# Reading a minibinder's interface with succinate dehydrogenase assembly factor 2

The starting design is an 83-residue minibinder that lays two helices, joined by a loop, against succinate dehydrogenase assembly factor 2 from an uncultured Litoreibacter species. Every structure and every effect on binding described here is computed, and none is measured.

Target sequence: MREEPRHDEPRETRVRRLKLRSMRRGIKEMDLILGGFAAAGLDGLSDADLALYDEMLSENDHDMYAWASGQAAAPDRFAALMAHVVATGGALKR

Starting design: MSALERRLRELERLVRILEAAVDASSDVGRLLRSSVRLLLNQVDSTEAEVEAAGAATPEMRRIFRAMRRRLRRMRRRLERAAQ

The two are predicted to dock like this:
């Protein structure tokens, strides 16, 4: 189910694709957090962090929800990115 | 329970999540520094709203101070790691 990173994919195309992927999650809370972040936050990421975000979106939605809600620690390589996403996403907009 | 108290508890939870990420991350960089800056602004904004509403208690003020202290510590740690 996992796709390899595309080194030649234009940045603009990757951002648009990741915005769509962020809005279509299986858990409503993840829709809000990821969709909220993606709207304005993806353009601020480096190319390396965009690739990492792409990789993180391939993880299990249950696992990501546990990370975003604080029930479990995110894997080290995703920890900084997930914390950033949660802080800037939709969790504080209420 | 007030809406302001719920927002305070949510903010405290986010600070704890960010703290865990700072502690666990070997890749400390601009994302974590940006997140700390964002949450510091949110702490300041939320405290101002609570004070303007006349709802501030000594316990709430203690919690705001603690969150700010944790965020400042994280910021300094991240600055040292960037050297």
């Amino acid at each position: 189910m996992r796709e390899e990173p595309r080194h030649d994919e234009p940045r603009e195309t990757r951002v648009r694709r990741l915005k769509l992927r962020s809005m279509r999650r299986g858990i409503k809370e993840m829709d809000l957090i990821l969709g909220g972040f993606a709207a304005a936050g993806l353009d601020g990421l480096s190319d390396a962090d965009l690739a990492l975000y792409d990789e993180m979106l391939s993880e299990n939605d249950h696992d990501m929800y546990a990370w975003a809600s604080g029930q479990a620690a995110a894997p080290d390589r995703f920890a900084a990115l997930m914390a950033h996403v949660v802080a800037t996403g939709g969790a504080l907009k209420r | 329970m007030s809406a302001l108290e719920r927002r305070l508890r949510e903010l405290e939870r986010l600070v704890r999540i960010l703290e865990a990420a700072v502690d666990a991350s070997s890749d400390v960089g601009r994302l974590l520094r940006s997140s700390v800056r964002l949450l510091l602004n949110q702490v300041d904004s939320t405290e101002a709203e609570v004070e303007a509403a006349g709802a501030a208690t000594p316990e709430m003020r203690r919690i705001f101070r603690a969150m700010r202290r944790r965020l400042r510590r994280m910021r300094r740690r991240l600055e040292r790691a960037a050297q």

On the binder's first helix, R13 hydrogen-bonds to the backbone of target S69, L14 rests on V86 and A91, I17 on G70, and A21 on A79. On its second helix, L31 lies against target L81 and H84, L32 against A80, L38 against A87 and T88, and L39 against A87, while S35 hydrogen-bonds to H84.

Each round makes substitutions in the parent, the best design so far, and is compared with it. Substituted positions always belong to the binder.

## The two helices and the loop between them

Round 1. What happens with L to F at position 31, early in the second helix?

Result: The design ranks worse. Leucine sat against target L81 and H84, whereas with phenylalanine the prediction finds no dependable placement for the binder. Both are hydrophobic, so the rigid ring may be the wrong shape here.

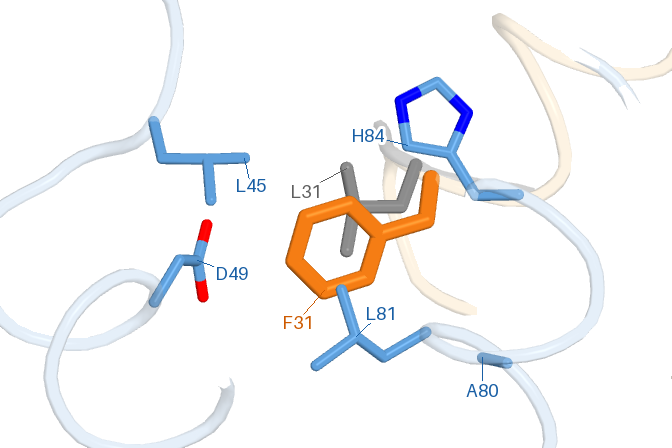
L to F at position 31 near target L81 and H84, with the old side chain in gray, the new one in orange and target residues in blue. These views use one predicted model apiece and draw its polar contacts as dashes; a bond that most other predictions lack is treated as absent in the text.

Round 2. How does the design fare with I to L at position 17 in the first helix and S to Y at position 25 in the loop?

Result: It ranks far worse. I17 lay on target G70 and S25 only grazed A80; now the binder's position is uncertain. Shifted branching at 17 or added bulk at 25 could be responsible.

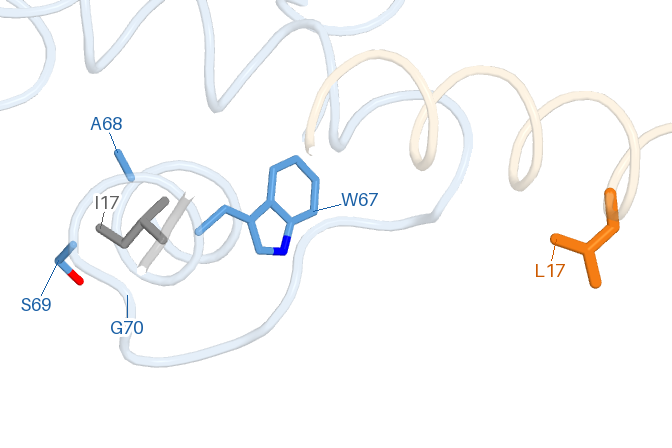
I to L at position 17, with the variant overlaid on the earlier pose, near target W67, A68, S69 and G70.

Round 3. What comes of L to F at position 4, near the start of the first helix?

Result: This variant ranks better and becomes the parent. Neither side chain keeps in touch with the target, so the contacts do not explain the gain.

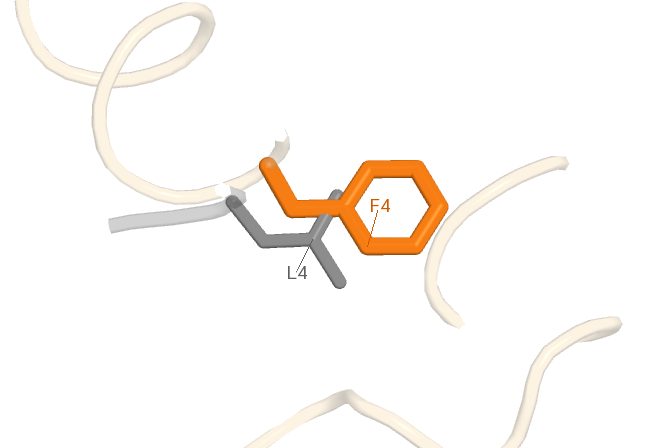
L to F at position 4, with no target residue near enough to draw.

Round 4. What follows from I to Q at position 17?

Result: The substitution ranks worse. In this parent, isoleucine touches target S69, G70, A83 and V86. Glutamine instead hydrogen-bonds to the backbone of W67 and A68, and binder R13 regains its bond to the S69 backbone. These polar links apparently fail to repay the lost packing.

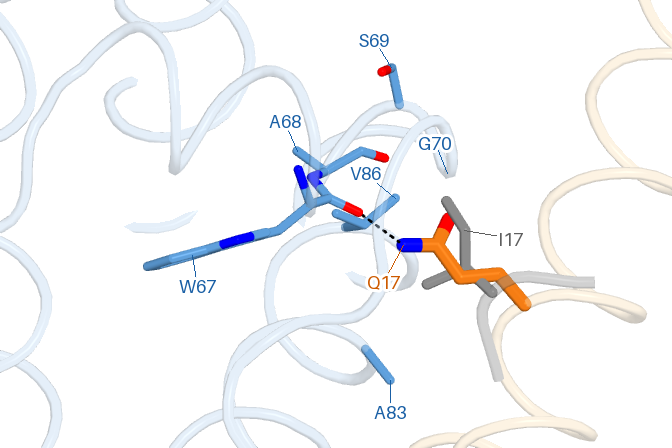
I to Q at position 17 among target W67, A68, S69, G70, A83 and V86.

Round 5. How about V to G at position 28, in the loop?

Result: Glycine ranks better and is carried forward. Neither residue makes a lasting target contact, and binder I17 even loses touch with target S69. The contacts offer no explanation, though glycine may let the loop turn more easily.

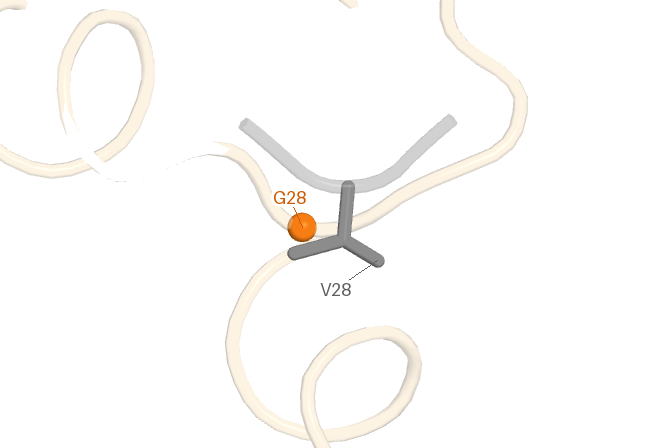
V to G at position 28, with no target residue close enough to show.

Round 6. What does R to H at position 13, in the first helix, do?

Result: The design ranks far worse. Arginine both leaned on target S69 and hydrogen-bonded to its backbone; the shorter histidine only leans on it. Binder I17 also leaves G70, and A21 leaves A79, suggesting that arginine's reach helps seat the helix.

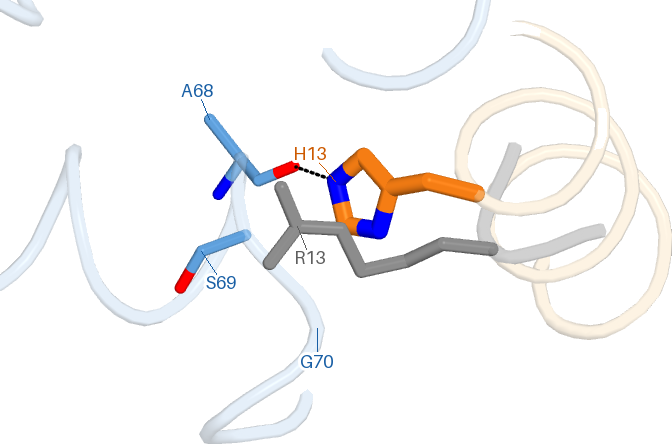
R to H at position 13 beside target A68, S69 and G70.

Round 7. Where does L to D at position 31 leave the design?

Result: It ranks far worse. Leucine's fit against target L81 and H84 gives way to a complex that cannot be placed reliably. Burying a carboxylate is costly, and together with the phenylalanine result this suggests a site selective for both shape and hydrophobicity.

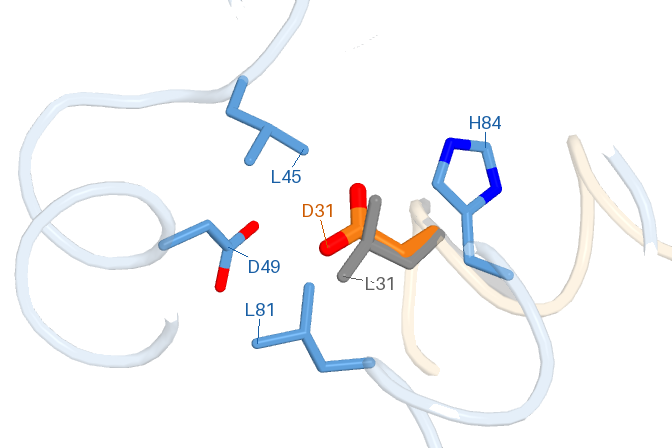
L to D at position 31, with the variant overlaid on the earlier pose, near target L45, D49, L81 and H84.

## Around the target's C-terminal helix

Round 8. What is the effect of L to R at position 14, in the first helix?

Result: Arginine ranks better, giving a new parent. It keeps leucine's contact with target V86 and adds a hydrogen bond to the G90 backbone. Binder R7 now meets L92 and K93, and E10 meets L92. A hydrocarbon stem with a polar tip seems to suit this spot.

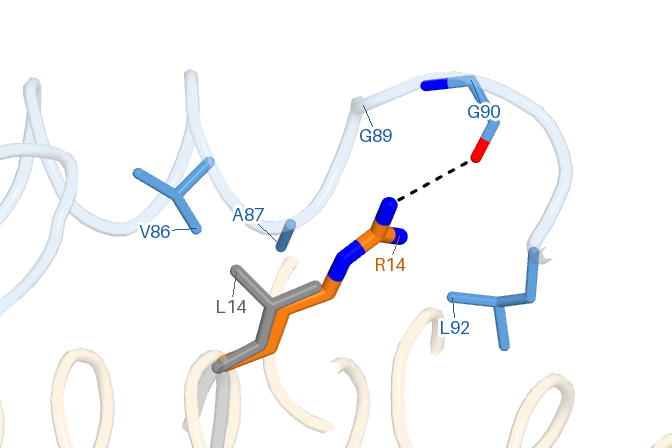
L to R at position 14 near target V86, A87, G90 and L92.

Round 9. What happens with R to E at position 14 together with S to P at position 25?

Result: The pair ranks better, and both substitutions join the parent. E14 still touches target V86 but trades the G90 hydrogen bond for a salt bridge with R94. P25 settles on D76, where serine had no consistent partner.

Elsewhere, binder E10 forms a salt bridge with target K93, L18 meets A83 and Q42 meets A91, while the R7 and E10 contacts from round 8 disappear. Matching the target's basic tail and stiffening the loop are both plausible benefits, but neither substitution can be credited alone.

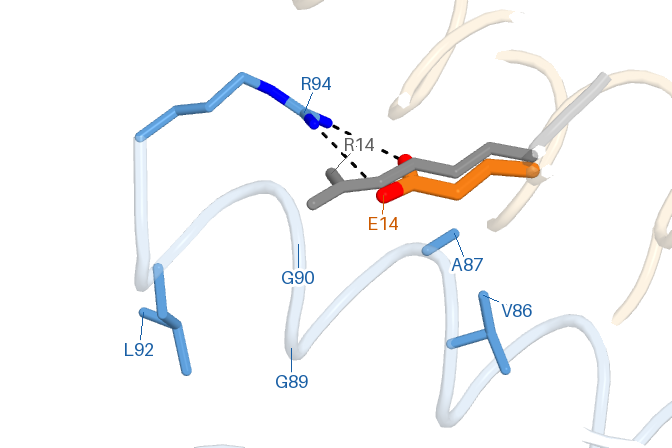
R to E at position 14 near target V86, G90, L92 and R94.

Round 10. How do L to A at position 31 and Q to N at position 42, both in the second helix, work out?

Result: Together they rank far worse. L31 covered target L81 and H84, and Q42 touched A91 and hydrogen-bonded to R94. With both shortened, no trustworthy binding arrangement emerges. The loss fits the earlier sensitivity of position 31, although asparagine may contribute.

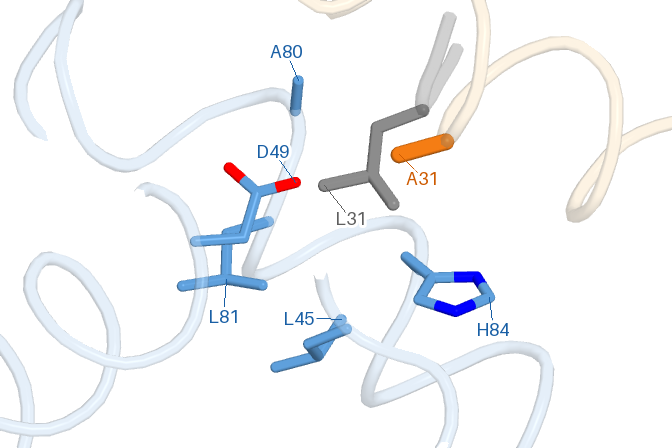
L to A at position 31 near target A80, L81 and H84.

Round 11. What about T to Q at position 46, farther along the second helix?

Result: The design ranks about the same, so the parent stays. Threonine only brushed target R94; the longer glutamine rests against it, as does binder R7. Extra contact with a probably mobile terminal residue seems to add little.

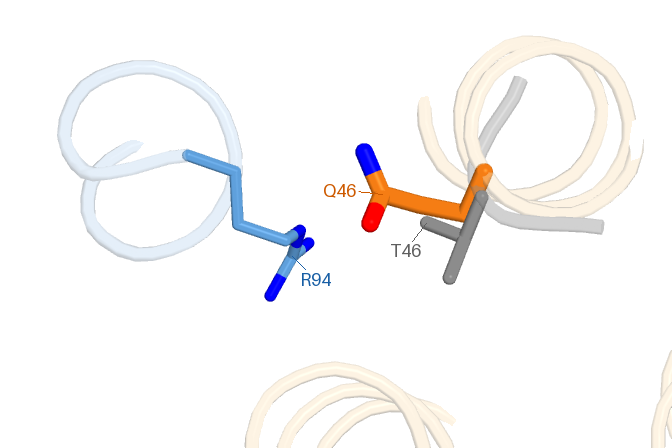
T to Q at position 46 beside target R94.

Round 12. What comes of I to V at position 17 with S to A at position 26, in the loop?

Result: The ranking is essentially unchanged, and neither is kept. Valine retains target A83 but gives up G70, while alanine rests on D76, which serine hardly reached. Binder E10 gains a salt bridge with R94, and L11 also touches that residue. Valine shares isoleucine's branching near the backbone and may be tolerated for that reason, though the substitutions could offset each other.

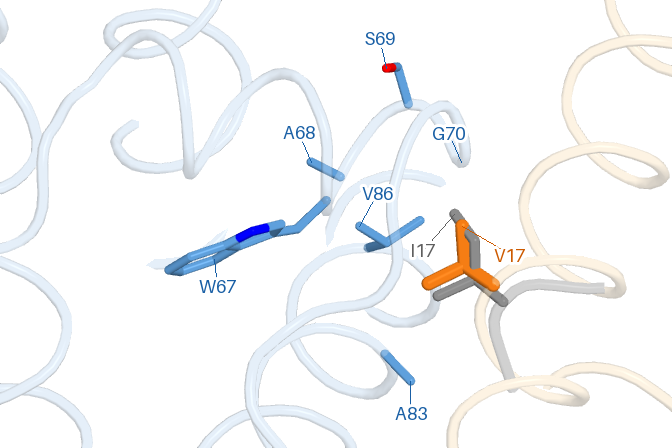
I to V at position 17 near target G70, A83 and V86.

Round 13. How does L to F at position 39, in the second helix, fare?

Result: Phenylalanine ranks worse. It extends leucine's contact with target A87 to include V86. Binder I17 picks up S69 and Q42 bonds to the A87 backbone, but L38 loses T88. The ring may nudge the helix out of its preferred seat.

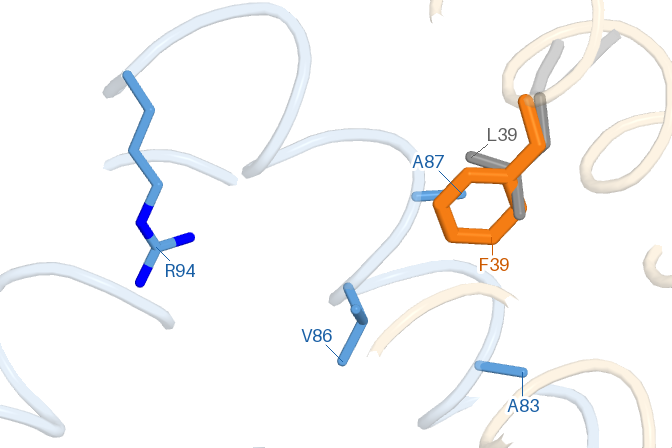
L to F at position 39 near target V86, A87 and R94.

Round 14. And what of L to E at position 39?

Result: This one ranks level with the parent and is not adopted. Glutamate only skims target A87 and R94, and binder L38 also loses A87. Meanwhile E10 gains a salt bridge with R94, which L11 now touches. Position 39 appears to tolerate lighter packing more readily than an aromatic ring.

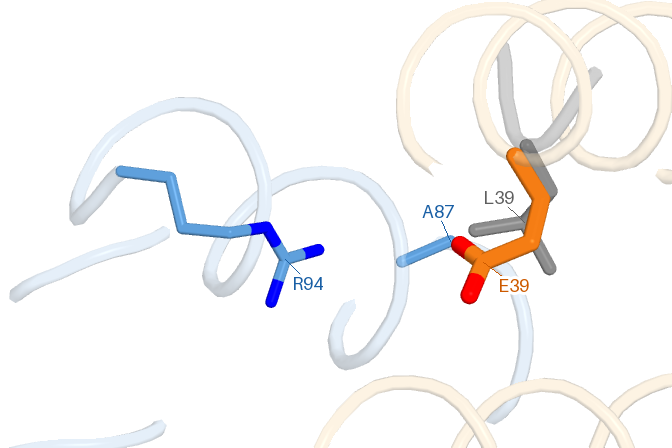
L to E at position 39 beside target A87 and R94.

Round 15. What follows from E to Y at position 14?

Result: The variant ranks far worse. Tyrosine touches target V86 and G90 but forfeits the R94 salt bridge, while binder L18 loses A83 and L38 loses A87. Charge is unlikely to be the whole story, since leucine and arginine also served here. The stiff ring probably disturbs neighboring packing.

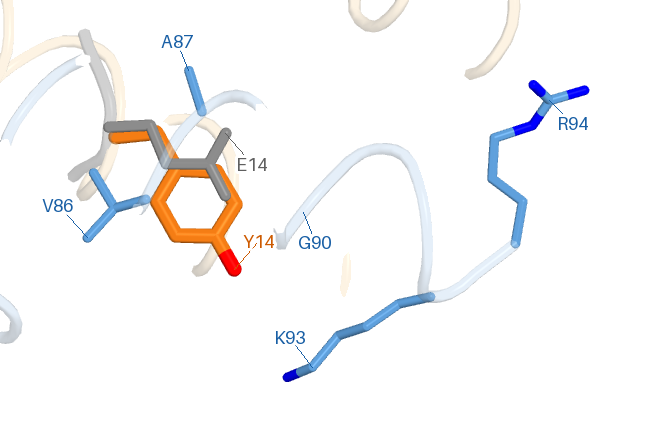
E to Y at position 14 near target V86, G90 and R94.

## The target's A79 to A83 face and its surroundings

Round 16. What does L to M at position 32, in the second helix, do?

Result: Methionine ranks on a par with leucine, which stays. Both rest on target A80, whose small methyl group can presumably be covered by either hydrophobic chain.

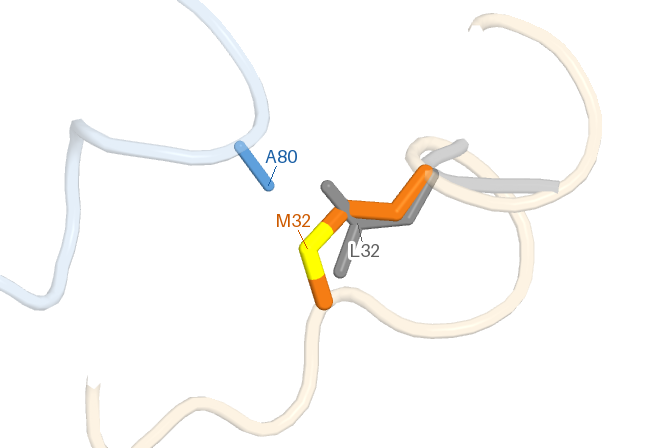
L to M at position 32 beside target A80.

Round 17. How does the design respond to I to F at position 17 with G to M at position 28?

Result: It ranks far worse. F17 spreads over target W67, A68, M82, A83 and V86, where isoleucine touched G70 and A83. M28 reaches L52, A80 and L81, where glycine just grazed A80. Binder L18, however, loses A83. Either larger side chain could be prying the surfaces apart despite the added contacts.

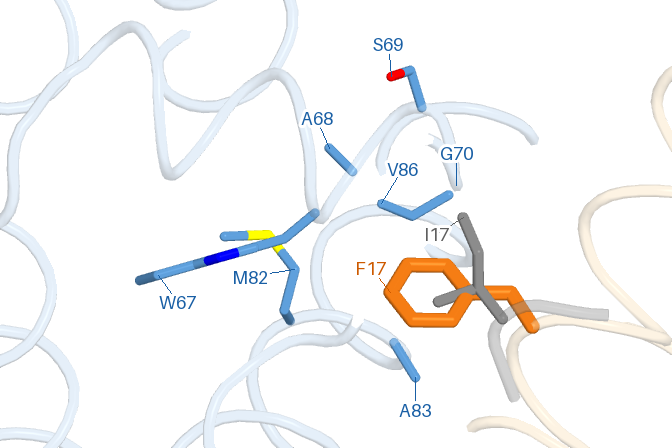
I to F at position 17 among target W67, A68, M82, A83 and V86.

Round 18. What happens with E to H at position 10, in the first helix, and P to V at position 25?

Result: The combination ranks far worse. The salt bridge from E10 to target K93 and the contact from P25 to D76 both vanish, and neither replacement finds a steady partner. Binder Q42 gains a bond to the A87 backbone. Lost charge pairing, a looser loop or both may account for the drop.

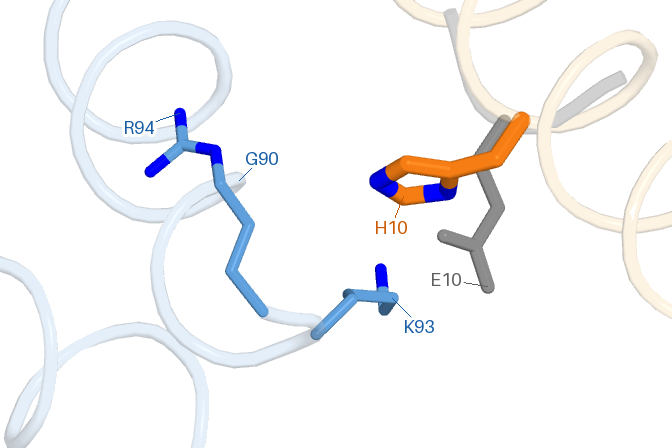
E to H at position 10 near target G90, K93 and R94.

Round 19. What is the effect of A to L at position 21, late in the first helix?

Result: Leucine ranks far worse. It touches target A79 as alanine did, but binder I17 and L18 both lose A83, and E10 loses its salt bridge with K93. Q42 gains a bond to the A87 backbone. The larger side chain probably props the first helix away from the target.

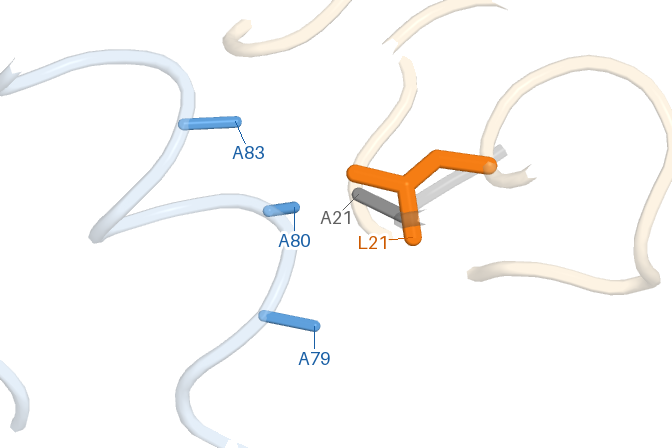
A to L at position 21 near target A79, A80 and A83.

## What this target wants from a binder

The best design overall comes from round 9. It ranks far better than the start and has a confidently predicted interface. Its net substitutions are L to F at position 4, L to E at 14, S to P at 25 and V to G at 28.

Final design: MSAFERRLRELEREVRILEAAVDAPSDGGRLLRSSVRLLLNQVDSTEAEVEAAGAATPEMRRIFRAMRRRLRRMRRRLERAAQ

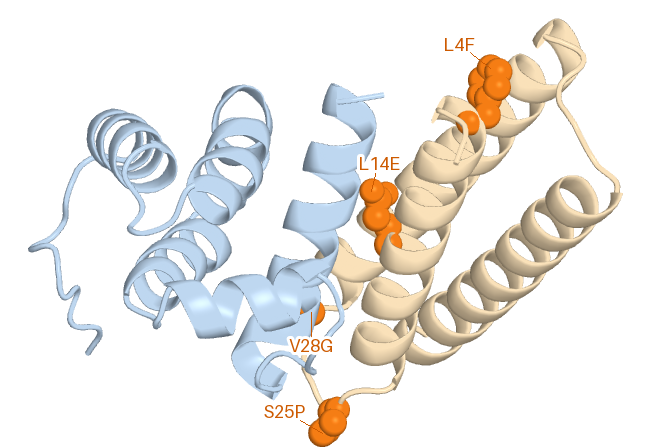
The whole final complex, with the target in pale blue, the binder in pale orange and side chains that differ from the start as orange spheres.

The predictions favor close, modestly sized hydrophobic packing on the target's alanine-rich helix. That means leucine at binder position 31 against L81 and H84, a compact branched residue such as isoleucine at 17 against G70 and A83, and small alanine at 21 against A79. Position 32 accepts leucine or methionine, and 39 accepts leucine or glutamate. L18, S35 and L38 complete this surface but were never varied.

Around the edges, the predictions favor long polar side chains: arginine at 13 beside target S69, glutamates at 10 and 14 facing K93 and R94, and glutamine at 42 reaching A91 and R94. The support for E10, Q42 and the loop's P25 comes only from paired substitutions. G28 and F4 each help for reasons the contacts leave open.

The predictions disfavor aromatic rings at 14, 31, 39 and probably 17, along with histidine at 13, glutamine at 17, leucine at 21 and aspartate at 31. On this target, an added contact is worth little if it unsettles the packing around it.